# Mutating a minibinder against a putative bacterial transcriptional regulator

The target, a putative transcriptional regulator from bacteria: MKKKLLLSTALFFAGLVQANNIHLNQPLPAVTVTDSGEVTLQDGKIGHKPWYSQELKGKVRVLQHIAGRVSAQKMNNDLMVLLGKEKLNPKNYQTTTIINGDDEMFGTGFLIERAVNNGKKDHPGTQVVMDNKGVVKKAWDLKPEDSLIVVLDKAGKVRFVNEGKLTQAQIKEVLDLTQKLQ

The starting 70-residue minibinder: SEFEKAVEKERKELDVSPEDMEELVADMKESGFKDESILEMLTLGKSYFKGPEEFLEVVRAEMKKRRAAQ

A model of the two together, with the target as the first chain:
């Protein structure tokens, strides 16, 4: 007569992965960025304007949210290069990149700001948002120092979400979605 | 050291002379930057800049600005 043990259980405090609050088939949680906001380019001059997440409707979109660090920028750069090669029609598609300045290494912000501005000049069709206060990371409950990839349909609903480096299968899934959802 | 090896790697990739890099790193340390931030800045210099001259100009101007603010 052996009794069962209590093994129970354990504990899954695994928590490990801090789950963000982004859900498939729903809009992204609402957020506004005013410091600095969206990077604009007019007559060769960089400017900024307030950015509202409600602006994410109307086009299929791959959205990248990255910490203002080289490691985060590099994490999914292979996807971004492949998207650039697809030459997607800007009437139906736009890339959005949100940079979290609050996750920068101390003192590096001046250089990251110049790098961001240079990137906007090189790719003026990309929407770039500079979030110096990290309000987007807080609103979407994101991990620090990381890269988020989201695909949005034209209604602004989430059709893919991943925090961290994408696998090759996920890269293919994102690329297929951008074509399918146009 | 691991830091010195990393700086030399970035210097070669940036195509910055040993003399300019030594001066730049010393200037950043005098301005209070830690090794990790220095390496981050050197790594950033390889991207989104037209060449080492733009990168050096931007960092040198910032270091001069920080010295003047003391």
């Amino acid at each position: 007569m052996k009794k069962k043990l209590l093994l129970s259980t354990a504990l899954f405090f695994a928590g490990l992965v801090q789950a963000n609050n982004i859900h498939l088939n729903q809009p992204l949680p609402a957020v506004t960025v005013t410091d600095s906001g969206e990077v604009t380019l007019q007559d060769g001059k960089i400017g900024h304007k307030p950015w509202y997440s409600q602006e994410l409707k109307g086009k299929v979109r791959v959205l990248q949210h990255i910490a203002g660090r080289v490691s985060a920028q590099k994490m999914n750069n292979d996807l971004m290069v492949l998207l650039g090669k697809e030459k997607l029609n800007p009437k139906n598609y736009q890339t959005t990149t949100i940079i979290n300045g609050d996750d920068e290494m101390f003192g590096t912000g001046f250089l990251i700001e110049r790098a961001v501005n240079n990137g906007k000049k090189d790719h003026p069709g990309t929407q770039v948002v500079m979030d110096n206060k990290g309000v987007v990371k807080k609103a979407w409950d994101l991990k620090p120092e990381d890269s988020l990839i989201v695909v949005l349909d034209k209604a602004g609903k989430v059709r893919f979400v991943n925090e961290g480096k994408l696998t090759q299968a996920q890269i293919k899934e994102v690329l297929d979605l951008t074509q399918k959802l146009q | 050291s691991e830091f010195e090896k990393a700086v030399e790697k970035e210097r070669k990739e940036l195509d910055v002379s040993p003399e300019d890099m030594e001066e730049l790193v010393a200037d950043m340390k005098e301005s209070g930057f830690k090794d990790e931030s220095i390496l981050e800045m050197l790594t950033l210099g390889k991207s989104y800049f037209k060449g080492p001259e733009e990168f050096l100009e931007v960092v040198r101007a910032e270091m001069k600005k920080r010295r003047a603010a003391q």

The site combined target helix residues, including the nonpolar Val70, Phe110, Leu111, Ile112 and Ala115, with a loop spanning Met105, Phe106 and Gly107. Target Gln73, Arg114 and Asn118 offered polar side chains. The binder met this surface mainly with helices 3 and 4.

All structures and outcomes here were predicted from modelled complexes, and none was measured.

## Trial 1: Val58Asn/Met63Ala

Val58Asn/Met63Ala scored far below the starting design. In binder helix 4, Val58 had rested against target Phe110 and Arg114, while Met63 only grazed Phe110. The mutant could not be placed reliably on the target. A polar amide probably suits the aromatic ring less well than valine does, but the two mutations were not separated.

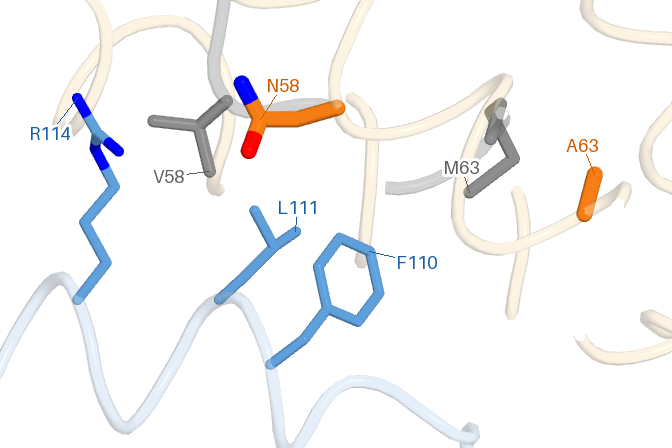
Val58Asn/Met63Ala near target Phe110, Leu111 and Arg114, with old side chains gray, new ones orange and target residues blue. Dashes in these pictures mark polar contacts in a single prediction; some don't hold up in repeat predictions, and the text doesn't count them.

## Trial 2: Ser37Leu/Val59Leu

Ser37Leu/Val59Leu made a far poorer predicted binder than the start. Ser37, in helix 3, had hydrogen-bonded to the backbone of target Phe106. Leucine's side chain cannot do that, and it lay against target Met105 and Thr108 instead. In helix 4, Leu59 kept target Phe110 but lost Leu111, as binder Leu44 also lost Leu111. A new salt bridge from binder Glu40 to target Arg69 apparently did not compensate.

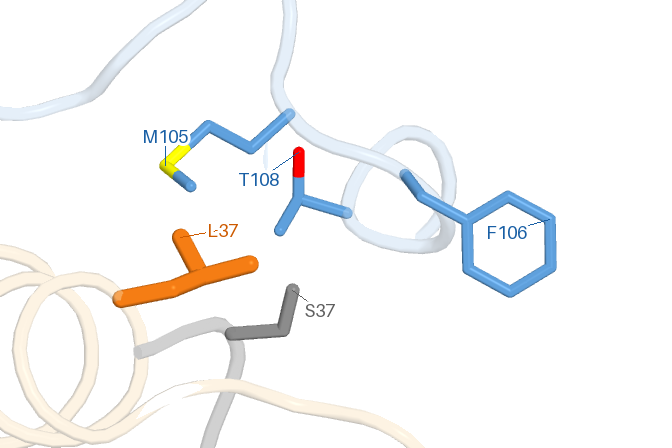
Ser37Leu with target Met105, Phe106 and Thr108.

## Trial 3: Phe33Ile/Glu54Phe/Glu62Tyr/Arg66Trp

Phe33Ile/Glu54Phe/Glu62Tyr/Arg66Trp was predicted to be severely damaging to the starting design. Binder loop residue Phe33 had touched target Gly107. In helix 4, Glu54 had formed a salt bridge with target Arg114 and a hydrogen bond with Asn118, Glu62 had leaned on Phe110, and Arg66 had skimmed Gly107 and Phe110. Phenylalanine cannot supply Glu54's polar bonds, but with four changes and no trustworthy complex, the cause remained open.

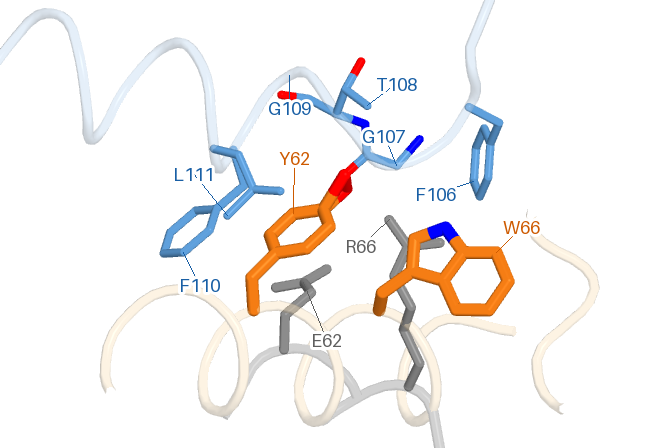
Glu62Tyr/Arg66Trp beside the target stretch from Phe106 to Leu111.

## Trial 4: Thr43Ala

Thr43Ala scored above the start and became the running best. This helix 3 position touched target Val70 both before and after, so the contacts do not explain the gain. Alanine favors helices more than threonine does, and the change removes a hydroxyl near a nonpolar side chain. Either effect may have helped.

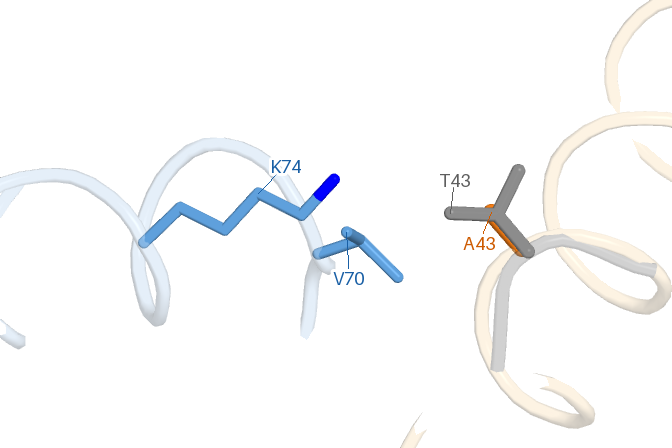
Thr43Ala with target Val70 and Lys74.

## Trial 5: Glu36Phe/Glu40Asp/Leu44Tyr/Glu62Trp

With Glu36Phe/Glu40Asp/Leu44Tyr/Glu62Trp added to the running best, the modelled interface deteriorated sharply. In helix 3, Glu40 had hydrogen-bonded to the backbone of target Val70, and Leu44 had nestled among Val70, Leu111 and Ile112. Binder Glu36 had only brushed target Met105, and Glu62 had met Phe110.

No dependable binding geometry emerged. Aspartate may be too short for the backbone bond and tyrosine too bulky for the nonpolar cluster, though neither was tested alone.

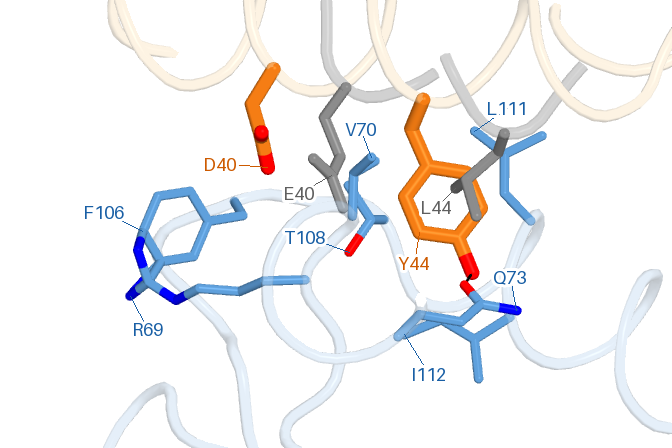
Glu40Asp/Leu44Tyr among target residues including Val70, Thr108, Leu111 and Ile112.

## Trial 6: Glu40Ile

Glu40Ile alone made the modelled interaction much weaker. Besides bonding to the target Val70 backbone, the glutamate had lain along Val70, Met105 and Thr108. Isoleucine retained only Met105, and binder Val59 lost target Phe110. This suggests that position 40 needs both reach and a hydrogen-bond acceptor at its tip, which a branched hydrocarbon lacks.

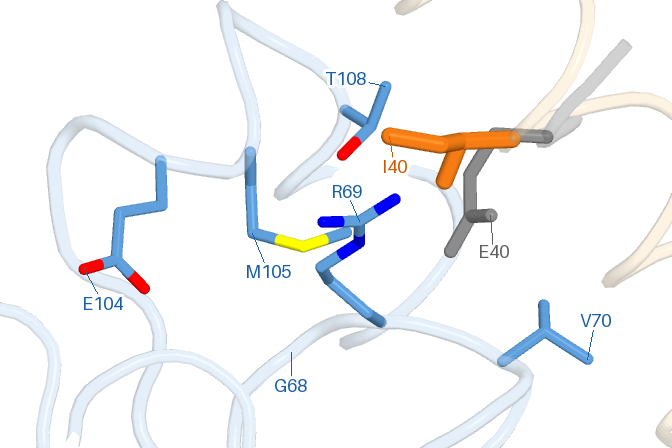
Glu40Ile near target Arg69, Val70, Met105 and Thr108.

## Trial 7: Glu62Tyr

Glu62Tyr scored far below the running best. The helix 4 tyrosine kept the contact with target Phe110 and added a hydrogen bond to the Gly107 backbone, while binder Phe33 and Arg66 picked up target Phe106. Elsewhere, binder Tyr48 lost its hold on target Gln73 and its backbone hydrogen bond to Asn118. The binder may have shifted toward the target loop, although these exchanges do not readily explain so large a drop.

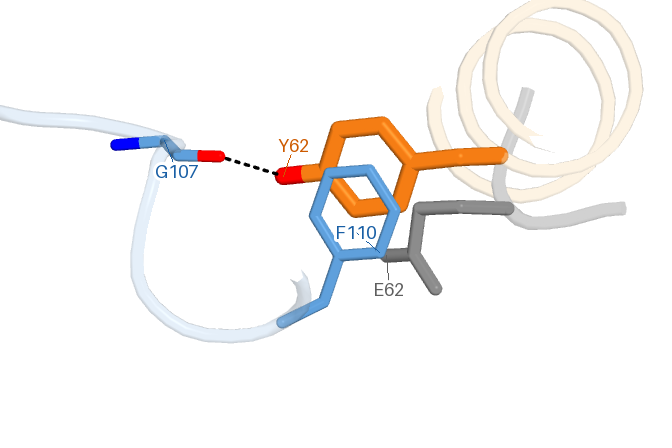
Glu62Tyr with target Gly107 and Phe110.

## Trial 8: Lys9Glu/Ser37Tyr/Pro52Phe/Val59Phe

Lys9Glu/Ser37Tyr/Pro52Phe/Val59Phe gave a much poorer predicted binder. Positions 9 (helix 1) and 52 (helix 4) had no consistent target contact in either form. Tyr37 lay against target Met105 and Phe106 without serine's hydrogen bond. Phe59 kept target Phe110 but lost Leu111, and binder Met41 lost Phe110. The losses at 37 and 59 echoed trial 2, though the other two mutations could have affected the binder's own fold.

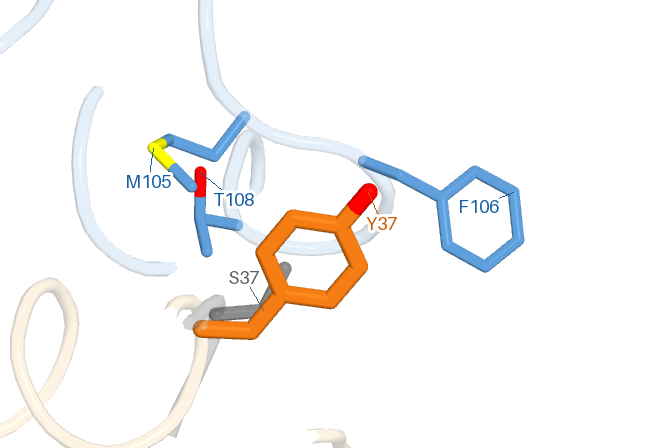
Ser37Tyr with target Met105, Phe106 and Thr108.

## Trial 9: Phe33Leu

Phe33Leu was predicted to be damaging. This binder loop residue switched from target Gly107 to Phe106, and binder Arg66 settled against Gly107. Farther away, binder Tyr48 and Glu54 both lost hydrogen bonds to target Asn118. Glycine leaves its backbone exposed, and a flat ring may fit there better than a branched side chain.

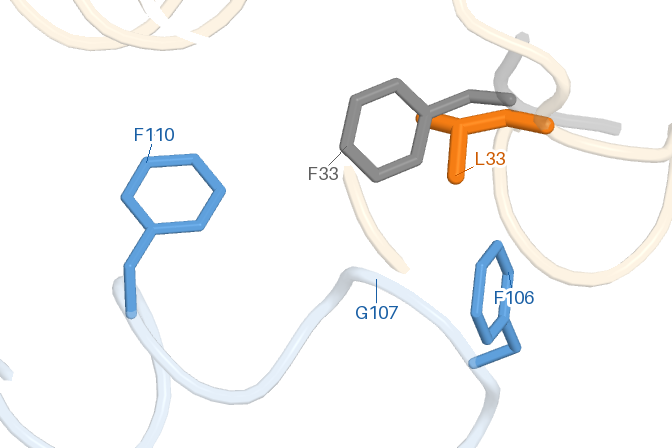
Phe33Leu with target Phe106, Gly107 and Phe110.

## Trial 10: Leu44Val/Val59Trp

The modelled interaction got weaker with Leu44Val/Val59Trp, so the running best still carried only Thr43Ala. Where Leu44 had reached target Val70, Leu111 and Ile112, the shorter valine reached only Leu111. Trp59, like leucine and phenylalanine before it, held target Phe110 but gave up Leu111. Thinner nonpolar packing at either position could account for the decline.

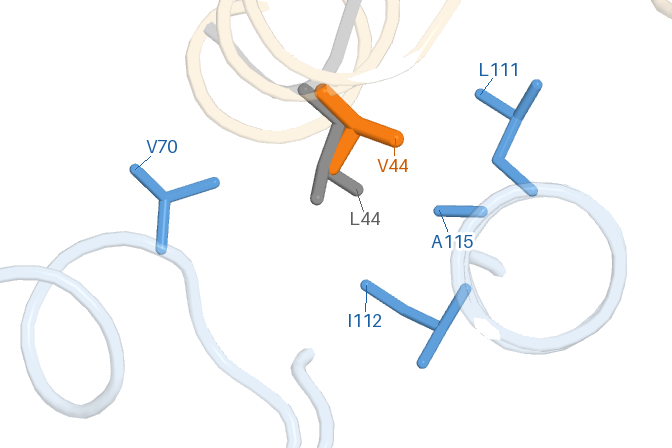
Leu44Val with target Val70, Leu111, Ile112 and Ala115.

## Trial 11: Leu44Ile/Phe49Leu

With Leu44Ile/Phe49Leu the modelled interface improved, and both mutations joined Thr43Ala in the running best. Isoleucine, one carbon larger than valine, preserved the contacts with target Val70, Leu111 and Ile112. In the binder loop, Leu49 kept target Arg114 and traded Leu111 for Ala115.

Binder Ser47 gained a hydrogen bond to target Lys74, and binder Tyr48 reached Val70 while losing its bonds to Gln73 and Asn118. Those two bonds, also lost in trial 7, thus appeared dispensable here. A better nonpolar fit is plausible, but the credit belongs to the pair.

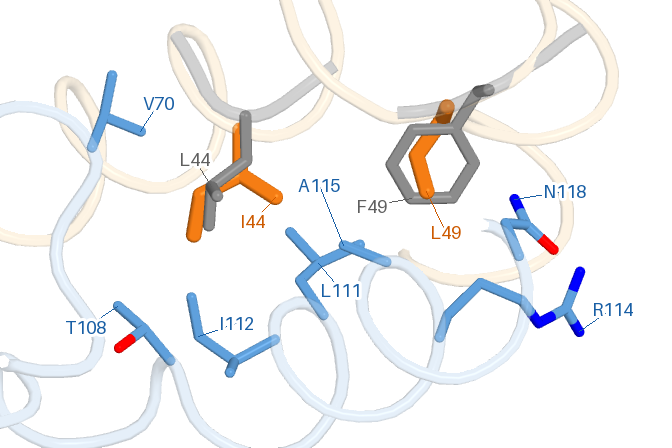
Leu44Ile/Phe49Leu near target Val70, Leu111, Ile112, Arg114 and Ala115.

## Trial 12: Lys50Ser

Lys50Ser was predicted to be tolerated, scoring about level with the running best, and was not kept. Both residues at this loop position only brushed target Asn118, and binder Phe55 regained a contact with target Leu111. The lysine's length and charge seemed to contribute little.

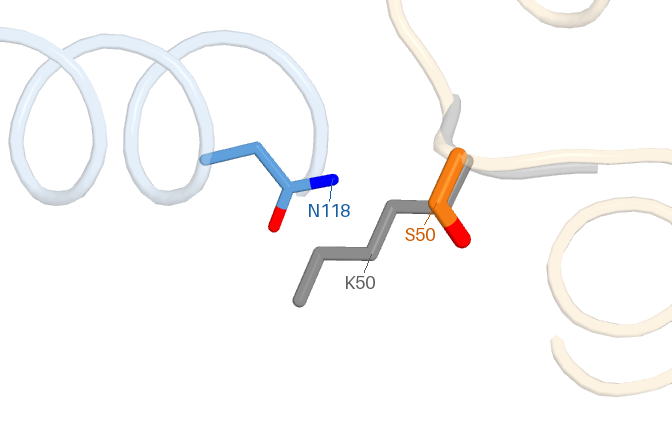
Lys50Ser beside target Asn118.

## Trial 13: Ser37Thr/Glu40Ala/Lys50Tyr/Arg66Glu

Ser37Thr/Glu40Ala/Lys50Tyr/Arg66Glu scored far below the running best. Thr37 lost the bond to the target Phe106 backbone despite having a hydroxyl, and Ala40 lost the bond to Val70, touching only Met105. Binder Ile44 and Tyr48 also came off target Val70, and Glu66 made no lasting contact.

Tyr50 added hydrogen bonds to target Asp122 and the Asn118 backbone without rescuing the design. Given trial 6, removing Glu40 was a likely contributor.

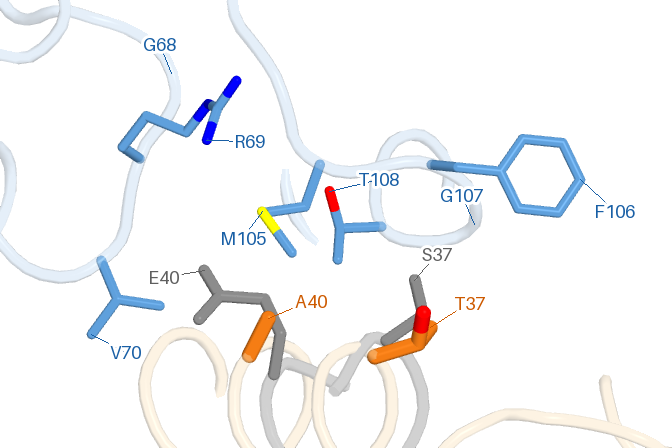
Ser37Thr/Glu40Ala near target Val70, Met105, Phe106 and Thr108.

## Trial 14: Phe33His

Phe33His left predicted binding essentially unchanged, so the running best retained phenylalanine. Histidine kept target Gly107, and it also touched Phe106 and hydrogen-bonded to its backbone. Binder Arg66 gained a bond to the Gly107 backbone. Together with Phe33Leu, this suggests that a flat ring matters here, while the extra polar bonds brought no net benefit.

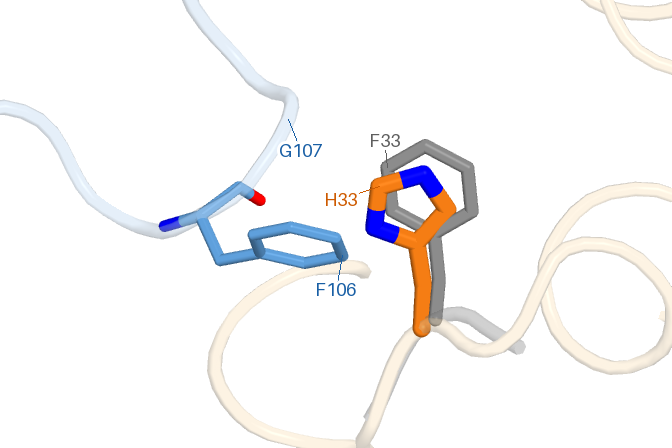
Phe33His with target Phe106 and Gly107.

## Trial 15: Leu14Met/Ser37Gln/Ser47Ile/Tyr48Gly

Leu14Met/Ser37Gln/Ser47Ile/Tyr48Gly produced a better predicted binder, and all four mutations were kept. Gln37 preserved the hydrogen bond to the target Phe106 backbone and added packing against Met105. Further along helix 3, Ile47 exchanged serine's bond to target Lys74 for contact with Val70 and Gln73.

Gly48 gave up tyrosine's packing on target Val70, Gln73 and Ala115, but its backbone bonded to Asn118. Binder Leu49 and Phe55 both gained target Leu111, while Met14, in helix 1, made no stable target contact. Removing the bulky ring may have let the binder sit closer as Ile47 took over its packing, but no mutation was isolated.

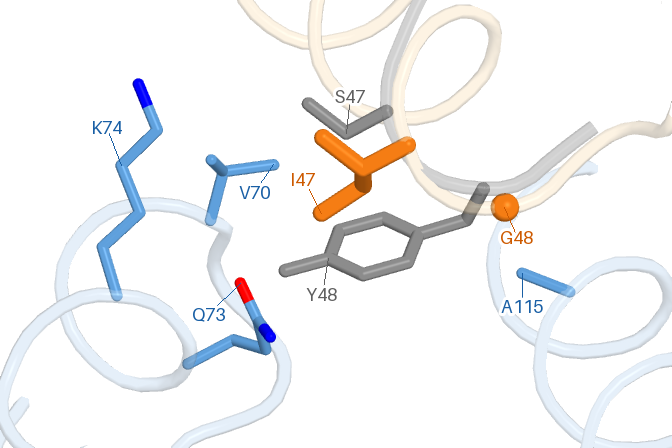
Ser47Ile/Tyr48Gly with target Val70, Gln73, Lys74 and Ala115.

## The final design

The overall best carried Leu14Met/Ser37Gln/Thr43Ala/Leu44Ile/Ser47Ile/Tyr48Gly/Phe49Leu. It scored far above the start, with a confidently modelled interface.

Its sequence: SEFEKAVEKERKEMDVSPEDMEELVADMKESGFKDEQILEMLAIGKIGLKGPEEFLEVVRAEMKKRRAAQ

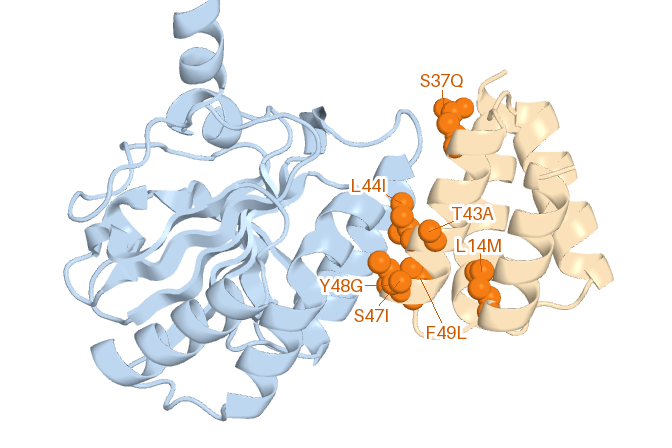
The whole final complex, with the target pale blue, the binder pale orange and side chains that differ from the start as orange spheres.

## What this target wants from a binder

The predictions favored nonpolar packing over target Val70, Phe110, Leu111 and Ile112, supported by hydrogen bonds to the target backbone. The clearest anchor was binder Glu40, bonding to Val70. At position 37, serine or glutamine supplied a second anchor to Phe106.

On the binder, the favored packing surface combined Met41, a small Ala43, isoleucines at 44 and 47 beside Gly48, and Leu49, Phe55, Val58 and Val59. Around it sat a flat ring at 33, Glu54 paired with target Arg114, and Glu62 against target Phe110.

Single mutations argued against isoleucine at 40, tyrosine at 62 and leucine at 33. Combined mutations, less decisively, argued against shortening Glu40, losing the hydrogen bond at 37, placing valine or tyrosine at 44, making 58 polar or enlarging 59. Added hydrogen bonds alone were no guarantee of better predicted binding.